# Shaping a nanobody against a DUF4440 protein

A methionine sits on a loop between two strands of the target, a DUF4440 domain-containing protein from Lactobacillales. The starting nanobody surrounds it with aromatic rings and reaches on to a nearby helix and loops.

Target sequence: MMTIQETSQAIKEAILANDMTAVDYLVADNARFVHMGITFDKASEFEVFNTKKFIYKSIEVAKESVEDYGNTAIIYRKLKLTAVVNGNEVTNPFVVSEVFTRQSGDSWQMVASTYTRIAADFDDYQLL

Starting nanobody: EVQLVESGGGLVQAGGSLRLSCVASGITDGLQFAAWYRQPPGNERDWVATIYVDITRYADSVKGRFTVSRDNAKNTLYLQMNSLEPEDTATYYCWDYLHDIWGQGTLVTVSS

Folding the sequences together gives this model.
């Protein structure tokens, strides 16, 4: 039985390993993902990983905050993501939010994530 | 230095077609995360279409009529516009997300 943080860590580790079967298990079927202000469903989000058009190389977390509301939890991270996008390696600074809901049997599933690119200086940006 | 240059705008009659181009220079990762916006005369800039890697999304007003695509070898983003309506009249802008840079725009005028 995994905590919220353990669930989030397992998702991150699975994405870095490009193990989308493991990610699928921890992500709700009706989950939504936001990139560039555009909302993607689970199938569309997974397609870029399954086709290897988007490969995570590293996630460097500078700060993390966990907000636990009982049956819902939100994790915020200030991080730098290094990824290969159609063969081009890029590193970008983000605030990432991940929203989890408690399932029966005390497990958690991710129901949403949002990537917001940090336009300000990364070192000066205040997460909370 | 990243630069985006749009072209292909012009005057077209309603029901016609145009293909816009946006050429990126000075980048190796350009236009992988990119979008088209448009600014109708006297109005705010509106989102038209996004390309996120190879995933595309469209504003409801252009779905089925407009198609965004990318040619990685030419560092060029395209917007194919079919079944044009007078309401599509605008200056069209290309935007690169990773560098937060805009082109100068290309004017499309659709006459009734």
């Amino acid at each position: 039985m995994m905590t919220i943080q353990e669930t989030s860590q397992a998702i991150k580790e699975a994405i870095l390993a490009n193990d989308m079967t493991a990610v699928d298990y921890l992500v709700a079927d009706n989950a939504r993902f936001v990139h560039m202000g555009i909302t993607f469903d689970k199938a569309s989000e997974f397609e870029v990983f399954n086709t290897k058009k988007f490969i995570y190389k590293s996630i460097e977390v500078a700060k993390e905050s966990v907000e636990d509301y009982g049956n819902t939890a939100i994790i915020y991270r200030k991080l730098k993501l290094t990824a290969v996008v159609n063969g081009n390696e890029v590193t970008n600074p983000f605030v990432v939010s991940e929203v989890f809901t408690r399932q029966s049997g005390d497990s958690w599933q991710m129901v949403a994530s949002t990537y917001t690119r940090i336009a300000a200086d990364f070192d000066d940006y205040q997460l909370l | 230095e990243v630069q985006l240059v749009e072209s292909g705008g012009g005057l077209v009659q309603a029901g016609g077609s145009l293909r816009l181009s946006c050429v990126a220079s000075g980048i190796t990762d350009g236009l992988q995360f990119a979008a088209w916006y448009r600014q109708p005369p006297g109005n705010e800039r509106d989102w038209v279409a996004t390309i996120y890697v190879d995933i595309t999304r469209y504003a409801d007003s252009v779905k089925g009529r407009f198609t965004v695509s990318r040619d990685n070898a030419k560092n060029t983003l395209y917007l194919q516009m079919n079944s044009l309506e007078p309401e599509d009249t605008a200056t069209y802008y290309c935007w690169d997300y990773l560098h937060d840079i805009w082109g100068q725009g290309t004017l499309v005028t659709v006459s009734s």

Numbering runs sequentially along each chain, without an antibody scheme, making that methionine Met36. All structures and outcomes here come from computation, not experiment. Each mutant is built from and compared with the reference, the best design so far.

## CDR3 and CDR1 beside the target's strands

What happens with arginine in place of Tyr97 and serine in place of Leu98, both in the binder's CDR3?

Result: The mutant ranks worse. In the reference, Tyr97 lies against the target's Met36 and Arg117, and Leu98 makes a backbone hydrogen bond to Arg117. The mutant cannot be placed reliably. A positive charge beside Arg117 may be unwelcome, but the two mutations are not separated.

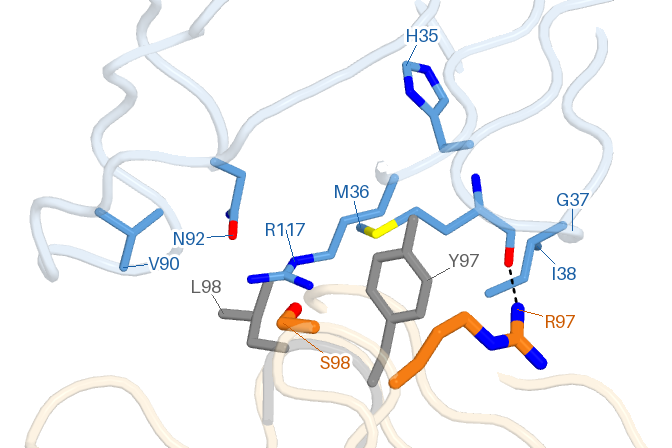
Arginine at 97 and serine at 98 near target Met36 and Arg117, with old side chains gray, new ones orange and target residues blue. Here and below, any dashes link polar atoms that lie close in one sampled model; some don't hold up in repeat predictions, and the text doesn't count them.

How does glycine in place of Asp29, in CDR1, fare?

Result: It is predicted to boost binding and becomes the reference. Aspartate rested on the target's Val90, whereas glycine only grazes Asn88 and Val90. The binder's Leu98 also gains contact with target Asn92. Removing a charge from beside a nonpolar valine may be what helps.

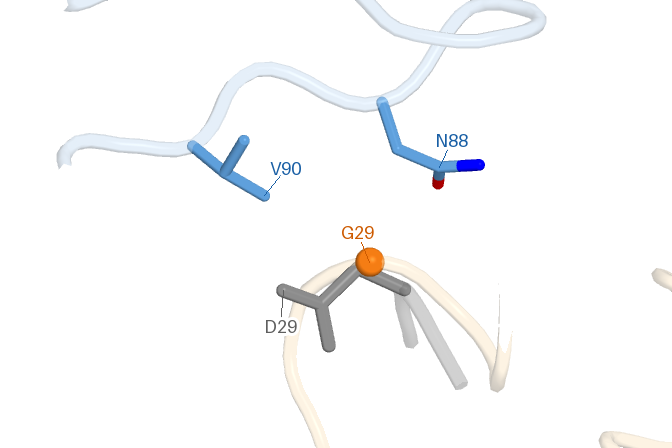
Glycine at 29 with target Asn88 and Val90.

## CDR2 facing Lys53

What does threonine in place of the binder's Asp54 do?

Result: The mutation is predicted to destabilize the complex. Aspartate lies against the target's Lys53 and forms a salt bridge with it, which neutral threonine cannot do. No dependable pose emerges, but the lost charge pair plausibly matters in this design.

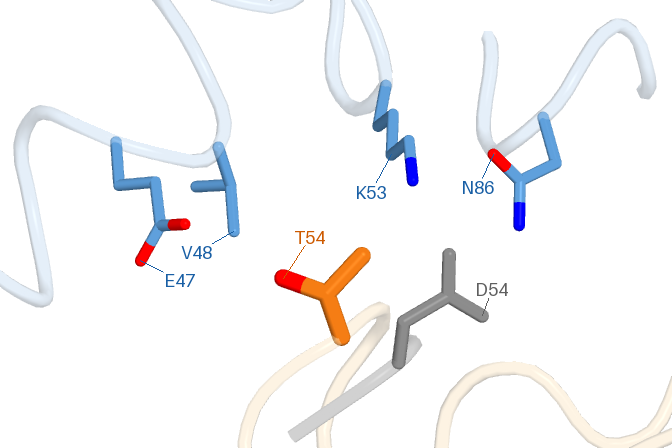
Threonine at 54 near target Glu47, Val48 and Lys53.

And leucine in place of Asp54?

Result: This mutant is predicted to bind much more weakly. Its position on the target is uncertain too. Leucine offers Lys53 neither a charge nor a hydrogen bond, which may be why it fares worse than threonine.

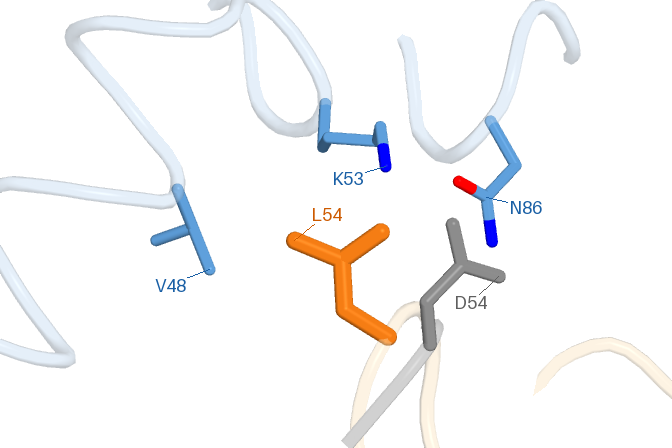
Leucine at 54 near target Val48, Lys53 and Asn86.

## Across the three CDRs

What follows from glutamine in place of Gly29 and lysine in place of Tyr97?

Result: The pair ranks far worse. Gly29 had little contact to lose, but Tyr97 covered the target's Met36 and Arg117 and hydrogen-bonded to the Arg117 backbone. Without a trustworthy pose, repulsion between lysine and Arg117 is only a suspicion.

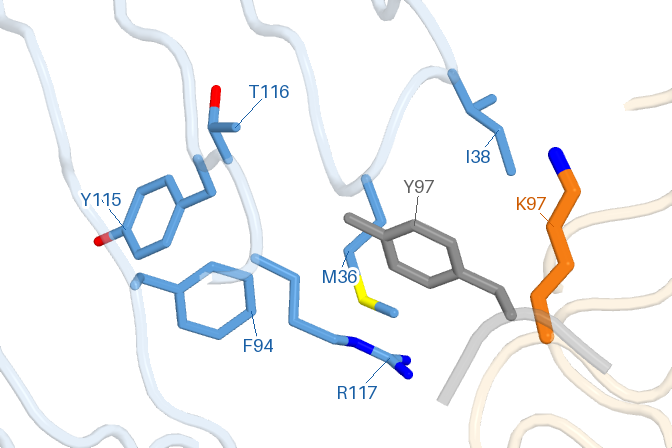
Lysine at 97 near target Met36, Phe94 and Arg117.

What about valine in place of Ile55 and lysine in place of Arg57, both in CDR2?

Result: Together they are predicted to stabilize the complex greatly, and both enter the reference. Isoleucine touched the target's Phe40, and the smaller valine adds Ser44 and Glu47 on the helix. Arginine touched Ile38, and lysine adds Phe40 and a hydrogen bond to the Thr39 backbone.

The binder's Tyr52 now meets target Val48 and hydrogen-bonds to Glu45, although Gln32 and Leu98 lose hydrogen bonds and Asp54 lies less closely against Lys53. Slimmer side chains may let CDR2 settle closer to the helix, but neither mutation can claim the gain alone.

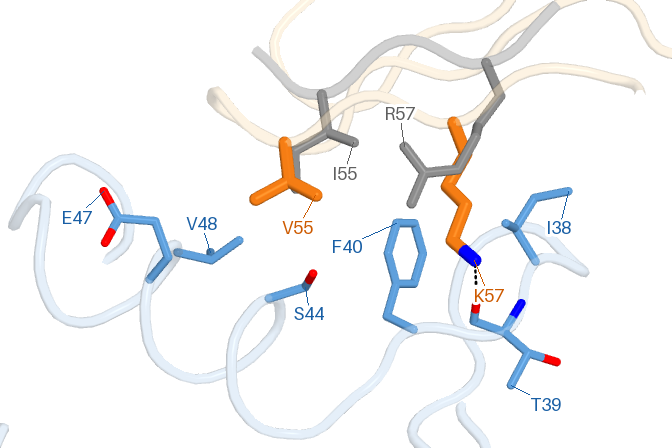
Valine at 55 and lysine at 57 with target Ile38, Thr39, Phe40, Ser44 and Glu47.

## Around Met36 and Arg117

How does the binder do with tryptophan in place of Phe33, in CDR1, and asparagine in place of Asp100, in CDR3?

Result: Predicted binding is greatly diminished. Phe33 sat against the target's Met36 and Phe54, and tryptophan also reaches His35 and Phe40. Asn100 still touches Arg117 but forms no salt bridge. Despite some gains elsewhere, the binder's Tyr52 loses its hydrogen bond to His35, and Thr50 leaves Met36. The larger ring may crowd its neighbours.

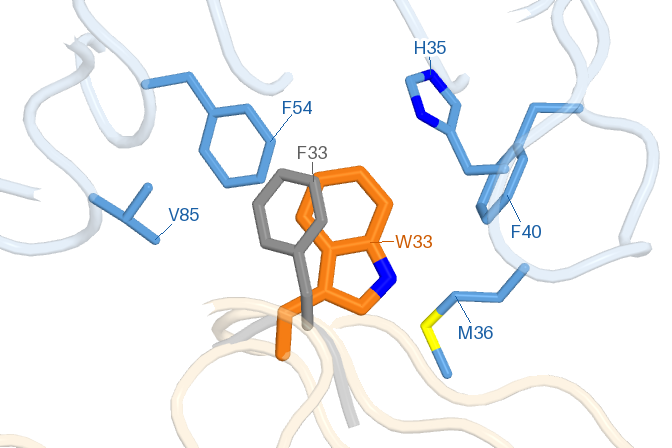
Tryptophan at 33 among target His35, Met36, Phe40 and Phe54.

What of tyrosine in place of both Gly29 and Asp100?

Result: This mutant ranks far worse. Bulky rings replace a glycine that skimmed the target's Val85 and Asn88 and an aspartate paired with Arg117. The binding geometry is left unresolved, so either could be responsible.

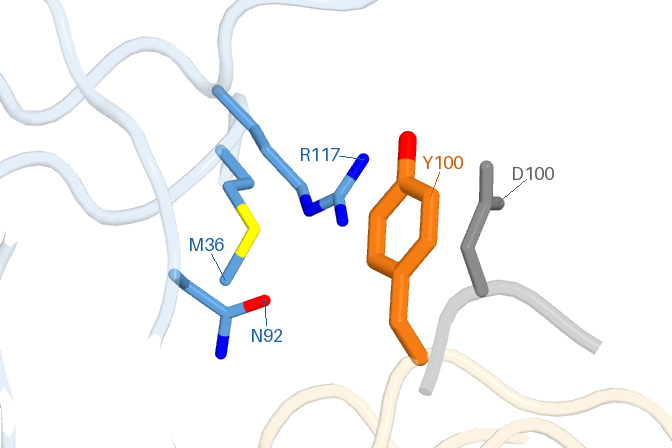
Tyrosine at 100 near target Met36, Asn92 and Arg117.

What comes of tyrosine in place of Phe33 with phenylalanine in place of Asp100?

Result: A strongly destabilized complex is predicted. Tyrosine adds a hydroxyl to the ring that faced the target's nonpolar Met36 and Phe54, while phenylalanine removes the charge facing Arg117. Either could hurt, and there is no reliable model to distinguish them.

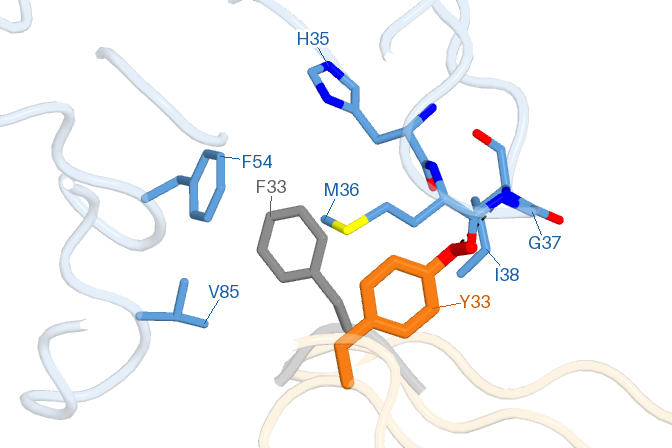
Tyrosine at 33 near target His35, Met36 and Phe54.

What happens with arginine in place of Ala34, in CDR1, and aspartate in place of Ile51, in CDR2?

Result: The mutant is predicted to bind far more weakly. Both original residues only brush the target's Met36, and the mutant has no settled pose, so contacts explain little. These positions usually point into a nanobody's core, where charges could disturb the fold.

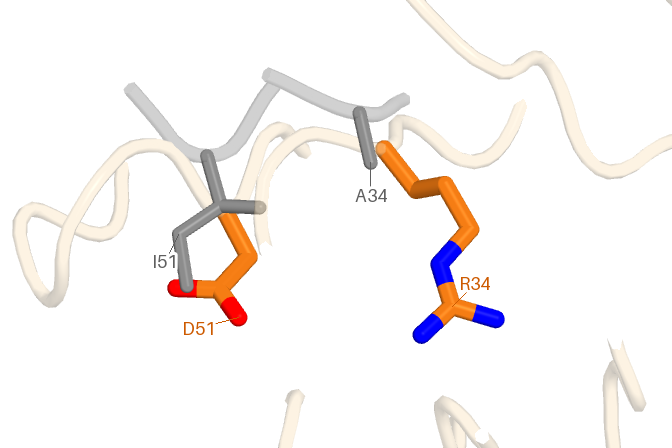
Arginine at 34 and aspartate at 51, with no target residue close enough to draw.

## CDR2 along the helix

How do phenylalanine in place of Tyr52 and isoleucine in place of Asp54 fare?

Result: They rank far worse. Lacking the hydroxyl, Phe52 keeps contact with the target's His35, Phe40 and Val48 but loses Met36 and the hydrogen bonds to His35 and Glu45. Ile54 trades the Lys53 salt bridge for contact with Glu47 and Thr51, and the binder's Asp100 loses its bridge to Arg117. Nonpolar contact apparently cannot repay these combined losses.

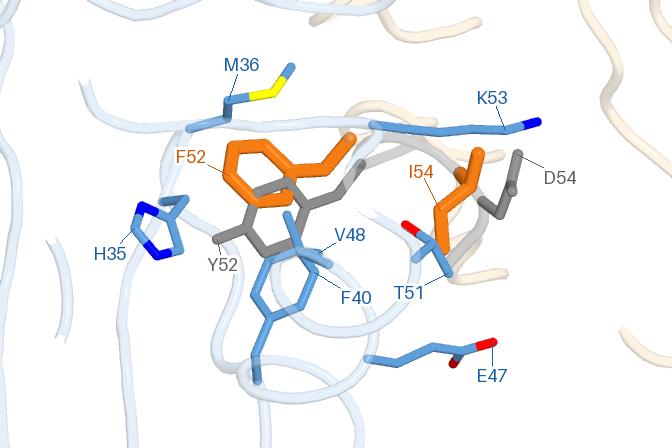
Phenylalanine at 52 and isoleucine at 54 with target His35, Phe40, Glu47, Thr51 and Lys53.

What does threonine in place of Asp54 do in the present reference?

Result: The ranking is essentially unchanged, and aspartate stays. Threonine sits loosely near the target's Glu47, Val48, Thr51 and Lys53. The salt bridges to Lys53 and Arg117 both go, while the binder's Leu98 regains its backbone hydrogen bond to Arg117. This mutation ranked worse earlier, so the reshaped CDR2 may depend less on the charge pair.

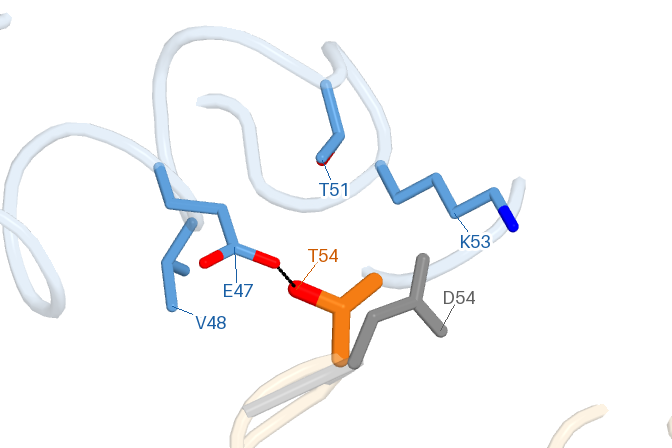
Threonine at 54 with target Glu47, Val48, Thr51 and Lys53.

## CDR1 and CDR3 on either side of Met36

What results from glutamine in place of Gly29 and leucine in place of Phe33?

Result: The mutant is predicted to bind more tightly and becomes the reference. Gln29 rests against the target's Asn86, and Leu33 keeps phenylalanine's contacts with Met36 and Phe54. The binder's Gln32 hydrogen-bonds to Asn86, Tyr52 reaches Phe54, and Tyr97 makes a backbone hydrogen bond to Arg117. Asp100 loses its salt bridge, and Leu98 its side-on contact with Asn92.

Leucine may leave more room for Tyr52, though the credit is shared. Gln29's presence here also suggests that Lys97 was the trouble in their earlier pairing.

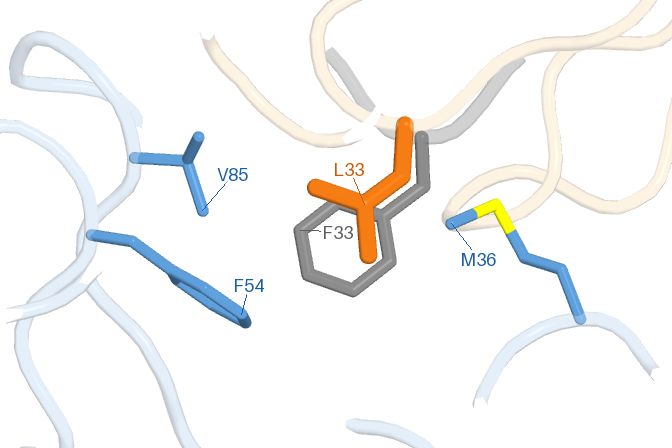
Leucine at 33 with target Met36, Phe54 and Val85.

What about glutamine in place of Tyr97 and asparagine in place of Asp100?

Result: The pair is predicted to diminish binding sharply. Gln97 keeps the backbone hydrogen bond to the target's Arg117 and adds one to the Met36 backbone, but loses the ring's contact with Met36, Phe94 and Arg117. Asn100 leans on Arg117, which aspartate only skirted, and the binder's Tyr52 loses its bond to His35. A new hydrogen bond seems a poor exchange for the aromatic surface, though Asn100 may contribute.

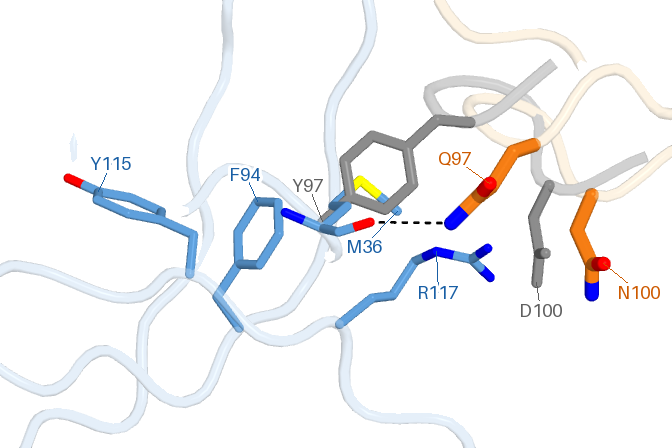
Glutamine at 97 and asparagine at 100 with target Met36, Phe94 and Arg117.

And proline in place of Asp100, on its own?

Result: It ranks far worse. Aspartate hardly contacts the target's Arg117 in this reference, and the mutant cannot be positioned with confidence, so contacts do not explain the drop. Proline's rigid backbone may distort CDR3.

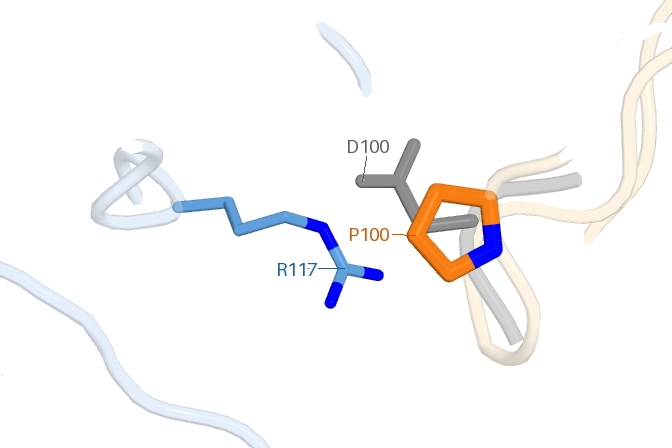
Proline at 100 near target Arg117, with the mutant laid onto the reference's pose.

## CDR2 between strand and helix

What is the effect of leucine in place of Tyr52?

Result: Much weaker binding is predicted. Tyrosine hydrogen-bonded to the target's His35 and Glu45 and also touched Met36, Phe40, Val48 and Phe54. Leucine retains only Phe40 and Val48. The binder's Trp95 gains Met36 and Asp100 regains its salt bridge, but these apparently cannot replace the ring and hydroxyl.

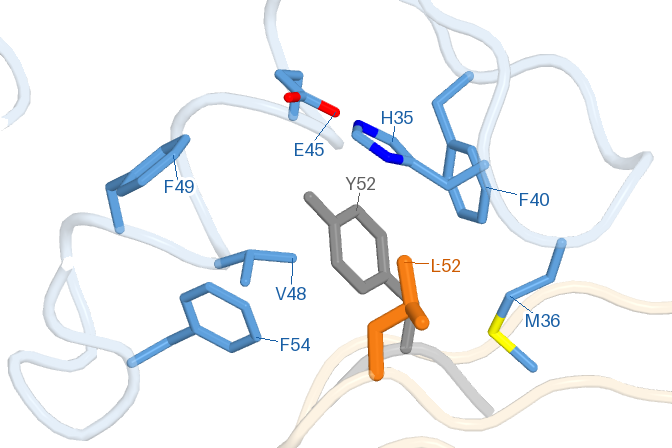
Leucine at 52 among target His35, Phe40, Glu45, Val48 and Phe54.

How do glycine in place of Asp54 and arginine in place of Lys57 turn out?

Result: The mutant ranks far worse. Glycine gives up the salt bridge to the target's Lys53 and may loosen the loop. Arginine displaces the lysine that lay along Ile38 and Phe40 and bonded to the Thr39 backbone. With the pose in doubt, neither mutation can be singled out.

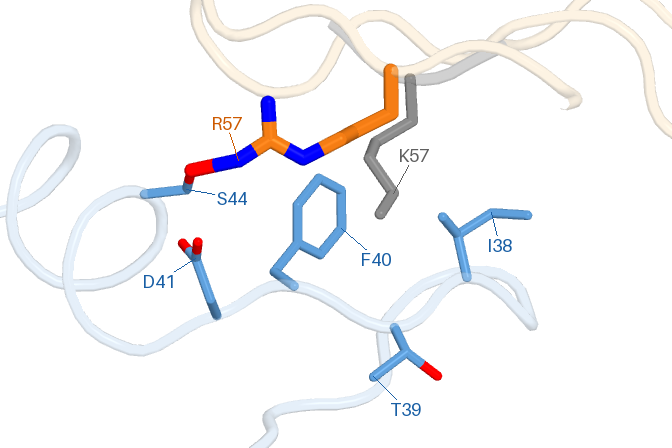
Arginine at 57 near target Ile38, Thr39 and Phe40.

What happens with tryptophan in place of Val53?

Result: It is predicted to destabilize the complex severely. Valine fitted against the target's Val48, Lys53 and Phe54. Tryptophan leaves Val48 and extends to Val85 and Asn86, where the binder's Gln32 loses its Val85 contact and its hydrogen bond to Asn86. Gln29 bonds to Asn86 instead, and Asp100 pairs with Arg117, but the large ring seems to intrude on CDR1.

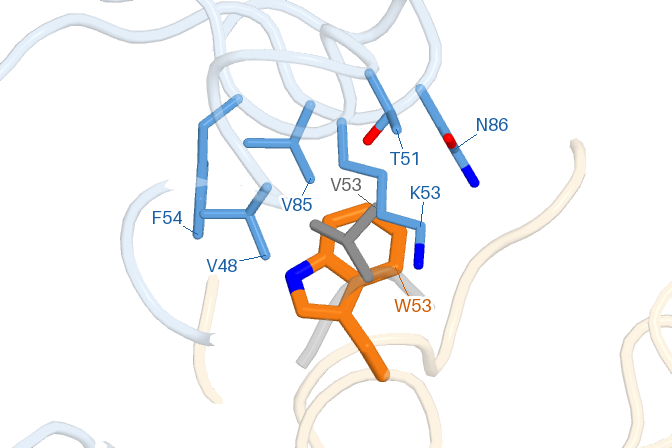
Tryptophan at 53 with target Val48, Lys53, Phe54, Val85 and Asn86.

## What this target wants

The best design carries Gln29, Leu33, Val55 and Lys57. It ranks far better than the start, and its interface is predicted with confidence.

Final nanobody: EVQLVESGGGLVQAGGSLRLSCVASGITQGLQLAAWYRQPPGNERDWVATIYVDVTKYADSVKGRFTVSRDNAKNTLYLQMNSLEPEDTATYYCWDYLHDIWGQGTLVTVSS

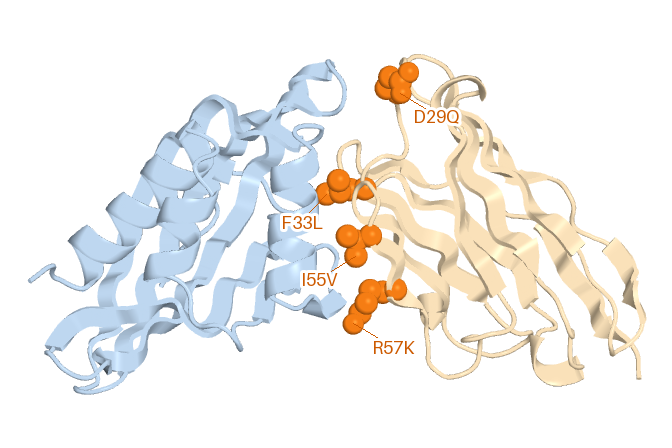
The final complex, with the target pale blue, the binder pale orange and side chains that differ from the start as orange spheres.

The predictions favor tyrosine at binder position 52, with its ring among the target's Met36, Phe40, Val48 and Phe54 and hydrogen bonds to His35 and Glu45. They also favor keeping Tyr97 across Met36, Phe94 and Arg117, although it was only mutated in pairs.

Around these anchors, compact nonpolar side chains do best: leucine at 33, valine at 53, and valine at 55 alongside a lysine at 57 that reaches the Thr39 backbone. Glutamines at 29 and 32 suit the target's Asn86. Aspartate is the safest choice at 54, facing Lys53, though threonine can match it in one setting. Asp100 is also worth keeping, even though its salt bridge is dispensable.

The predictions argue against leucine at 52 or 54, tryptophan at 53 and proline at 100. On the weaker evidence of paired mutations, they also discourage larger rings at 33, positive charge at 97 and charges at 34 and 51.